The target was an OsmC family protein from Nitrospirota.

Target sequence (possibly one domain of the protein): MTTSATETQKESMTISWTAGVQLAVEVRGHRLIVDQPKEEGGDDQGITPVEMFIASLGACIGYFAVRFCRRHKLPTEGLAVHTTWDDAEQPHRVGTIRARVDLPKGFPAAMKDRLQKVVEGCTIHNSLTHPPQIAVRLMEAG

Starting binder sequence: NLGDLADVYADQIRNMTAEEFEEWLAEFRADLAEEPEEEEERGASEEELEEYLEEIIELLEELFEILNQ

Predicted complex (target, then binder):
Amino acid sequence: MTTSATETQKESMTISWTAGVQLAVEVRGHRLIVDQPKEEGGDDQGITPVEMFIASLGACIGYFAVRFCRRHKLPTEGLAVHTTWDDAEQPHRVGTIRARVDLPKGFPAAMKDRLQKVVEGCTIHNSLTHPPQIAVRLMEAG
Amino acid sequence: NLGDLADVYADQIRNMTAEEFEEWLAEFRADLAEEPEEEEERGASEEELEEYLEEIIELLEELFEILNQ
């Protein structure tokens, strides 16, 4: 069984303008709104693109931590990921991201080092340290 | 350590027979052995996983013995 590269049926999403500076993200039947705060010219109806970027890393860390707990037959109640970030310049970008993971109550100390390695290997972390190729094409209205 | 594991696992294994515990432990080991490899640049991760598994398994075996004395 061989699938041609041109017939990949996965890994796509659509981001469409809706109102003001709002965009709707749609993927696999799920939808969310991206916006800006009012002081940045938006209507504050959703998180920003930068916040989505930070959230992707935080959620990825959380997902790997949840899977770790499930594989180890540990509870997951109380697990949370807290992120902060700072901008950098030249070019303007996210420069530093910090994540702290609240562990479920009673998480065994013997498992902390392994969990650390697991979350450091999460997909978004790896995609940031080994950045993907990016290609943008502008298509004329037809 | 054993005390940390007892806080989490004691209720799960306390009333098991030895056969039930061996099955539980085998499932535990299988689930952990299928933990995804994260990257090639983590070259020692299989060895580290094996050492980690053996340590955890030994502690769980010790806990079971204590709980069923």
């Amino acid at each position: 069984m061989t699938t041609s590269a041109t017939e990949t049926q996965k890994e796509s999403m659509t981001i469409s303008w809706t109102a003001g500076v709002q965009l709707a993200v749609e993927v696999r039947g799920h939808r969310l709104i991206v916006d800006q705060p009012k002081e940045e010219g938006g209507d504050d109806q959703g998180i920003t693109p930068v916040e989505m970027f930070i959230a992707s890393l935080g959620a990825c860390i959380g997902y790997f931590a949840v899977r770790f707990c499930r594989r180890h037959k540990l509870p997951t109640e109380g697990l949370a990921v807290h992120t902060t970030w700072d901008d950098a310049e030249q070019p303007h970008r996210v420069g530093t991201i910090r994540a702290r993971v609240d562990l479920p109550k009673g998480f065994p100390a013997a498992m902390k080092d392994r969990l650390q390695k697991v979350v450091e290997g999460c997909t978004i972390h790896n995609s940031l340290t080994h950045p993907p190729q990016i290609a943008v094409r502008l298509m004329e209205a037809g | 350590n054993l005390g940390d594991l007892a806080d989490v696992y004691a209720d799960q294994i306390r009333n098991m027979t030895a056969e039930e515990f061996e099955e539980w432990l085998a499932e535990f080991r299988a689930d952990l052995a299928e933990e995804p490899e994260e990257e090639e640049e983590r070259g020692a991760s299989e060895e580290e996983l094996e050492e980690y598994l053996e340590e955890i398994i030994e502690l769980l075996e010790e806990l079971f013995e204590i709980l069923n004395q």

All structures described here were modeled, and every effect on binding is a prediction drawn from them, not a measurement.

## Mutant 1

E27→R + E41→S reduced predicted binding. In the starting design, which served as the parent, E27 on binder helix 2 formed a salt bridge with K73 in a target loop, while E41 had no stable partner. The mutant could not be placed reliably on the target. Arginine probably replaced an attraction to K73 with repulsion, although the two changes were not separated.

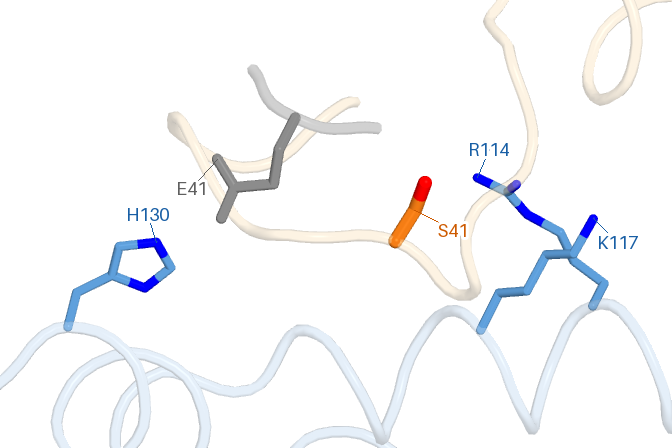
E41→S is overlaid on the parent's pose near target R114, K117 and H130, with the old side chain gray, the new one orange and target residues blue. In every panel, a dashed line is a polar contact in that particular model; the text goes by what most predictions agree on, which may be fewer bonds.

## Mutant 2

N1→D + D4→V was expected to hurt binding. Binder N1 had only grazed target A110, but D4, on helix 1, lay against target P108 and hydrogen-bonded to the backbone of A109. Valine has no polar side-chain group to make such a bond. That may explain the mutant's uncertain placement, though the added charge at position 1 could also have contributed.

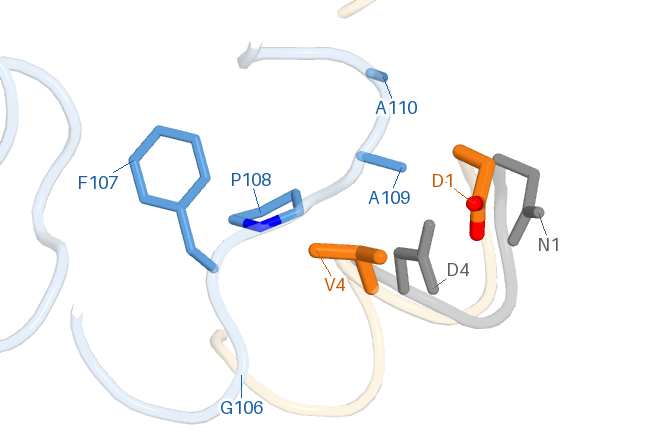
N1→D + D4→V is overlaid on the parent's pose beside target P108, A109 and A110.

## Mutant 3

Y9→Q was predicted to be harmful. On binder helix 1, Y9 hydrogen-bonded to the backbone of target H72 and rested against K73, L74 and M111. Glutamine can form hydrogen bonds but lacks the reach and broad face of tyrosine. No dependable binding geometry emerged, suggesting that the ring helped anchor this helix.

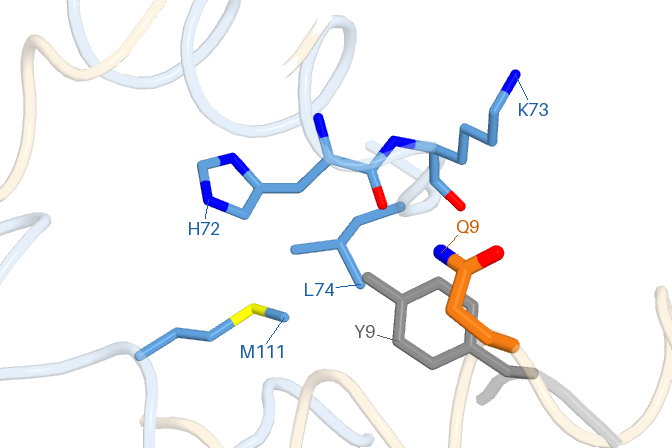
Y9→Q is overlaid on the parent's pose with target H72, K73, L74 and M111.

## Mutant 4

With E27→N, predicted binding was reduced. The shorter, neutral asparagine could not reproduce the salt bridge to target K73, and the mutant's position on the target was unresolved. Since both replacements of binder E27 removed its negative charge, losing that attraction seemed sufficient to do harm, even without repulsion.

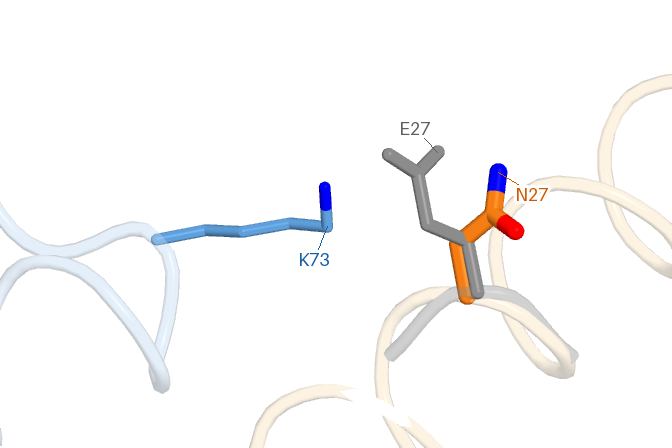
E27→N is overlaid on the parent's pose next to target K73.

## Mutant 5

Q12→R + L32→S was inferior by the score. Q12, on binder helix 1, had hydrogen-bonded to the backbone of target K73, and L32, on helix 2, had leaned on target R71 and H72. Arginine added positive charge near a basic patch, while serine removed most of a nonpolar side chain. Either could explain the lack of a well-defined complex.

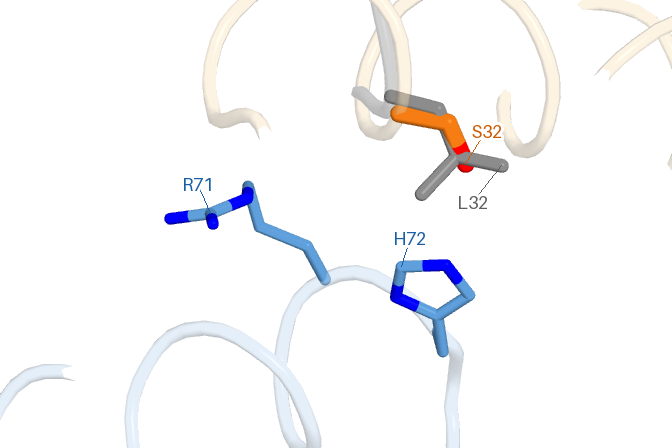
L32→S is overlaid on the parent's pose facing target R71 and H72.

## Mutant 6

L32→F + E35→S was expected to hurt binding. E35, on binder helix 2, had formed salt bridges with target R71 and R114, which serine could not retain. Phenylalanine also put a rigid ring where leucine had met R71 and H72. The modeled arrangement was unreliable, and lost charge pairing could not be distinguished from possible crowding.

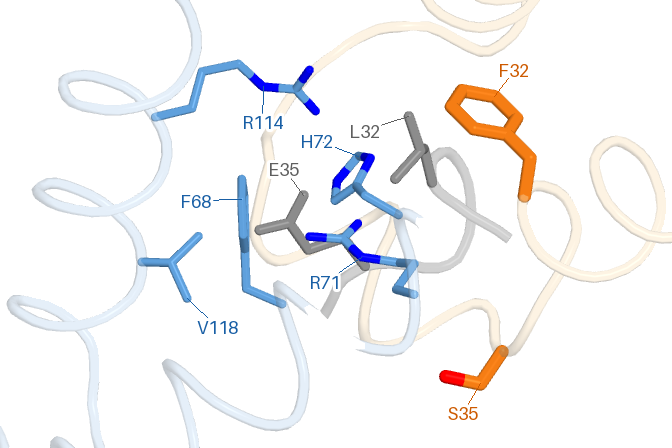
L32→F + E35→S is shown with target F68, R71, H72, R114 and V118.

## Mutant 7

L32→I improved predicted binding, and this mutant became the parent. Binder I32 touched the same helical target residues, R71 and H72, as leucine had. The two side chains share size and nonpolar character but branch differently, so isoleucine may have fitted more snugly. The contacts alone did not explain the gain.

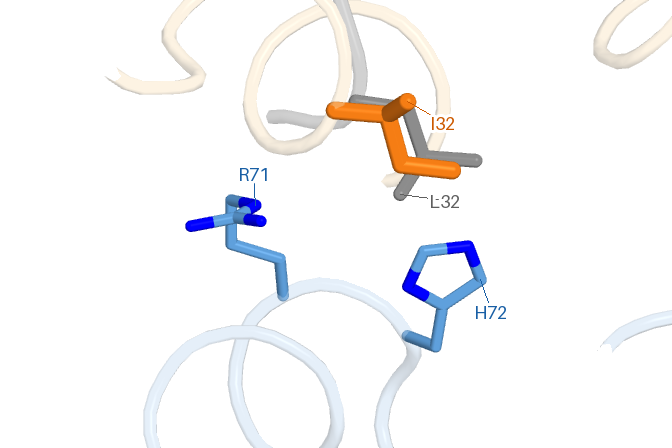
L32→I is shown against target R71 and H72.

## Mutant 8

R42→Q + L49→T was predicted to be harmful, and the parent was kept. R42, on binder helix 2, had lacked a consistent partner, whereas Q42 touched target G121 and N126. On helix 3, T49 preserved leucine's contact with target R114 and added a hydrogen bond to it. These apparent gains left the poorer result unexplained.

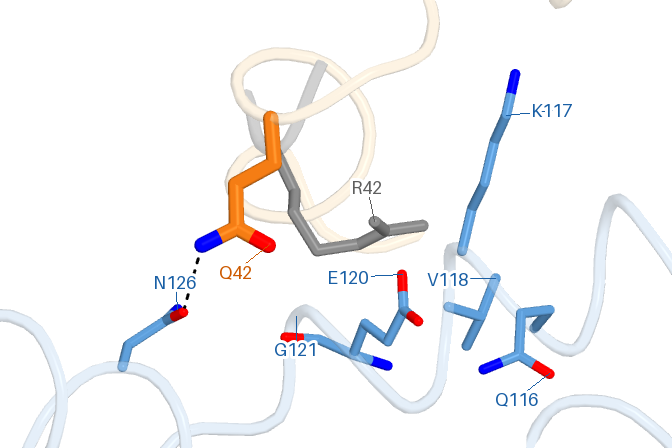
R42→Q is shown near target K117, V118, G121 and N126.

## Mutant 9

Predicted binding was greatly reduced by I32→Y + L49→K. Tyrosine introduced a large ring where binder I32 had met target R71 and H72. Lysine placed a positive charge where L49 had lain against the similarly charged target R114. Crowding, repulsion or both may have kept the mutant from settling into a credible pose.

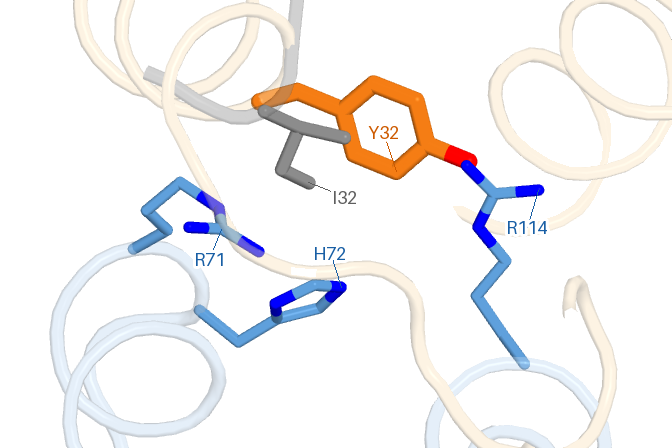
I32→Y is overlaid on the parent's pose with target R71, H72 and R114.

## Mutant 10

R42→Q alone was inferior by the score. Its placement was too uncertain to confirm the glutamine contacts seen in mutant 8. Because binder R42 had no persistent target contact in the parent, no broken interaction accounted for the loss. Arginine may instead have supported the binder's own acid-rich helix.

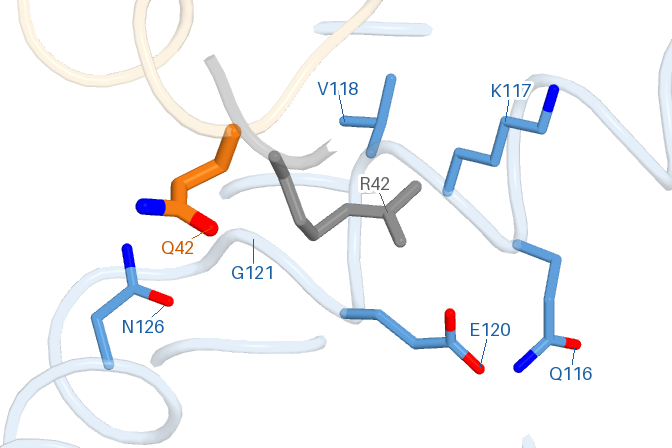
R42→Q is shown alongside target K117, V118, G121 and N126.

## Mutant 11

Y9→M + E38→T was expected to hurt binding severely, and the complex was poorly defined. Methionine remained nonpolar but could supply neither the ring of binder Y9 nor its hydrogen bond to the target H72 backbone. E38, on helix 2, had no regular partner in this parent. The result agreed with that of Y9→Q, though E38→T may have added to the loss.

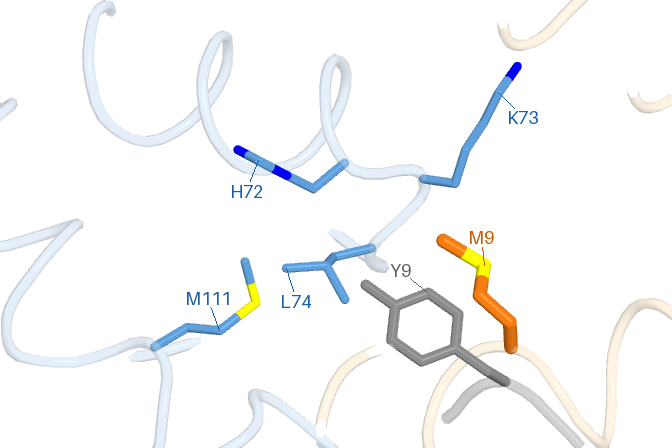
Y9→M is shown among target H72, K73, L74 and M111.

## Mutant 12

P36→N was predicted to be helpful and was carried into the parent. On binder helix 2, proline had just brushed target R67, whereas asparagine hydrogen-bonded to target R114. Removing proline also restored a backbone NH, which may have eased the helix's geometry.

The binder shifted on the target. Its E34 gained a salt bridge with R71, and its E35 gained contact with F68 and a hydrogen bond to H72. Meanwhile, binder V8, E48 and Y52 lost their contacts with target G106, K117 and M111, respectively. The benefit may therefore have come from the whole rearrangement.

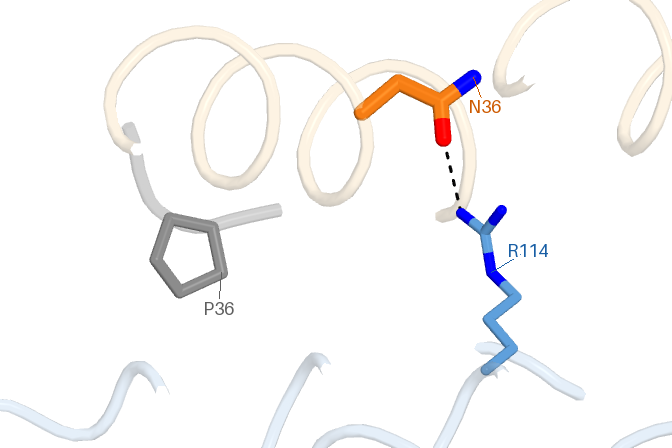
P36→N is shown beside target R114, with the old binder overlaid on the new pose.

## Mutant 13

Q12→R + I32→F sharply reduced predicted binding. Binder Q12 had still bonded to the target K73 backbone, and I32 had still rested on R71 and H72, but the mutant gave no trustworthy pose. Both new residues had appeared in earlier unfavorable pairs. Added positive charge and excess bulk remained plausible causes, with neither tested alone.

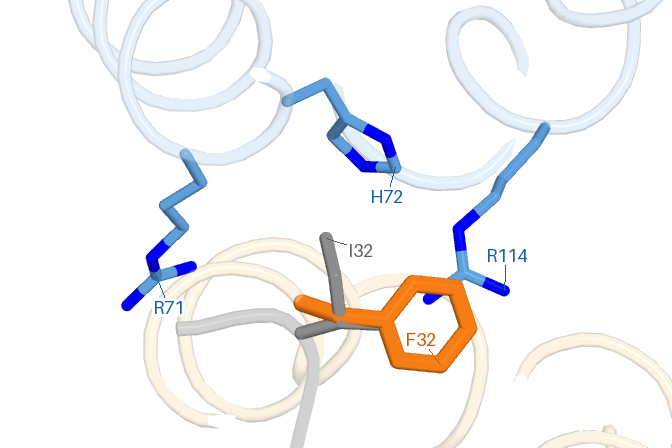
I32→F is overlaid on the parent's pose near target R71, H72 and R114.

## Mutant 14

Q12→H was far inferior by the score. Binder H12 kept the hydrogen bond to the target K73 backbone and added packing against that residue, so the local contacts did not explain the decline. Elsewhere, binder R42 came close to the positively charged target R67, and binder E35 lost contact with target V118. These distant effects may have outweighed the preserved bond.

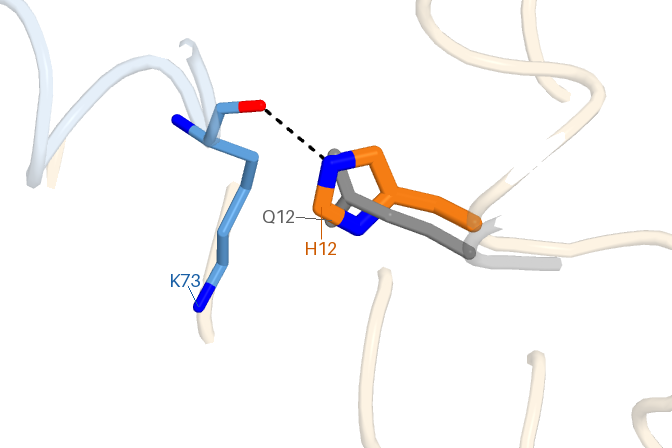
Q12→H is shown next to target K73.

## Mutant 15

E39→I + L49→T was expected to help, and both changes entered the parent. On binder helix 2, isoleucine kept glutamate's contact with target V118, plausibly offering that nonpolar residue a more suitable neighbor. L49 had by then only skimmed target R114, and T49 made no lasting contact. Binder E35 also gained packing against R114. Neither change was isolated, so the credit could not be divided.

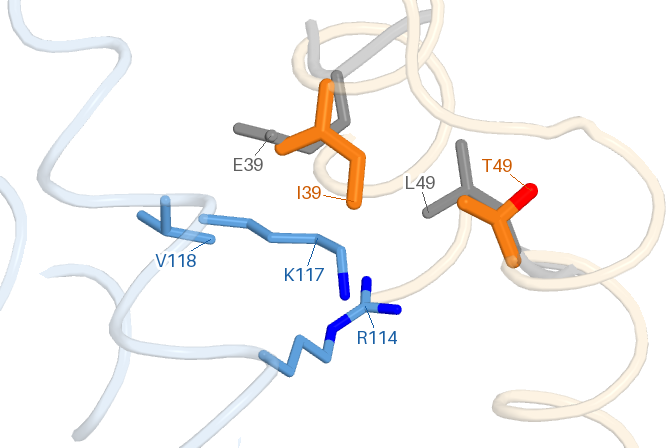
E39→I + L49→T is shown with target R114, K117 and V118.

## Mutant 16

F28→L + I39→M was superior by the score, and both changes were retained. On binder helix 2, the smaller L28 kept phenylalanine's contact with target K73 but gave up H72. The longer, flexible M39 reached target R114 and K117 as well as V118. Binder I32 and E35 lost packing against target R71 and R114, respectively. Methionine's wider coverage may have compensated, but a benefit from leucine could not be excluded.

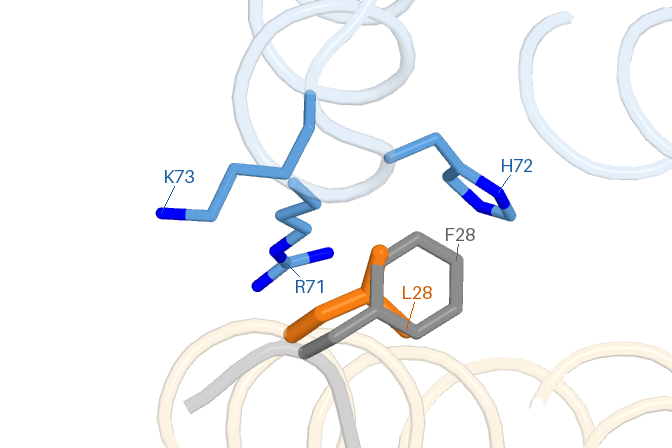
F28→L is shown near target R71, H72 and K73.

## Final design

Mutant 16 was the best design overall. It differed from the start by F28→L + L32→I + P36→N + E39→M + L49→T, had greatly improved predicted binding, and was modeled with a confident interface.

Final binder sequence: NLGDLADVYADQIRNMTAEEFEEWLAELRADIAEENEEMEERGASEEETEEYLEEIIELLEELFEILNQ

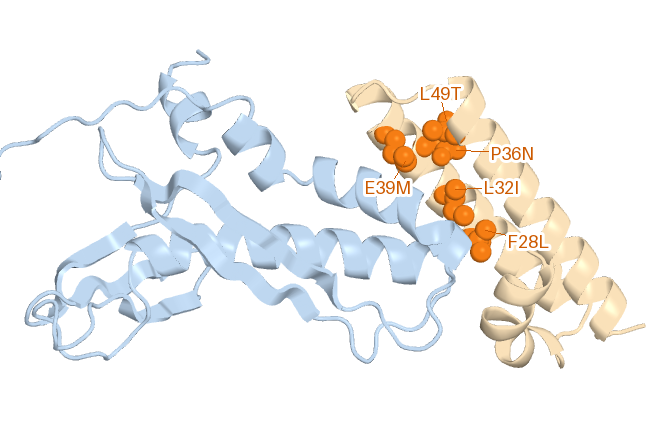
The final complex is shown with the target pale blue, the binder pale orange and the side chains that differ from the start as orange spheres.

## What the predictions favored

The predictions favored an acidic helix 2 facing the target's basic residues. In the final model, binder E27 paired with target K73, E34 with R71, E35 with R71 and R114, and E38 with R67 and R71. Only the need for E27 was supported by a single change.

Along the target's H72–L74 stretch, the preferred binder residues were tyrosine at position 9 and glutamine at 12, both bonding to the backbone. Binder V8 covered target L74 and P108, W24 and L28 flanked K73, and Y52 bonded to H72 and lay against R114.

Helix 2 also fared best with a medium-sized aliphatic residue at 32, ideally isoleucine, and with asparagine in place of proline at 36, within reach of target R114. Nonpolar residues at 39, facing target V118, featured in two favorable pairs, with methionine in the best. Arginine was preferred to glutamine at 42, where it ultimately bonded to the target K117 backbone and touched G121.

The predictions argued against removing the charge at 27, the ring at 9 or the glutamine at 12. Less conclusively, because these came only in pairs, they disfavored serine or aromatic rings at 32, loss of the acid at 4 or 35, and new positive charges at 12 or 49. Extra contacts alone did not guarantee better predicted binding.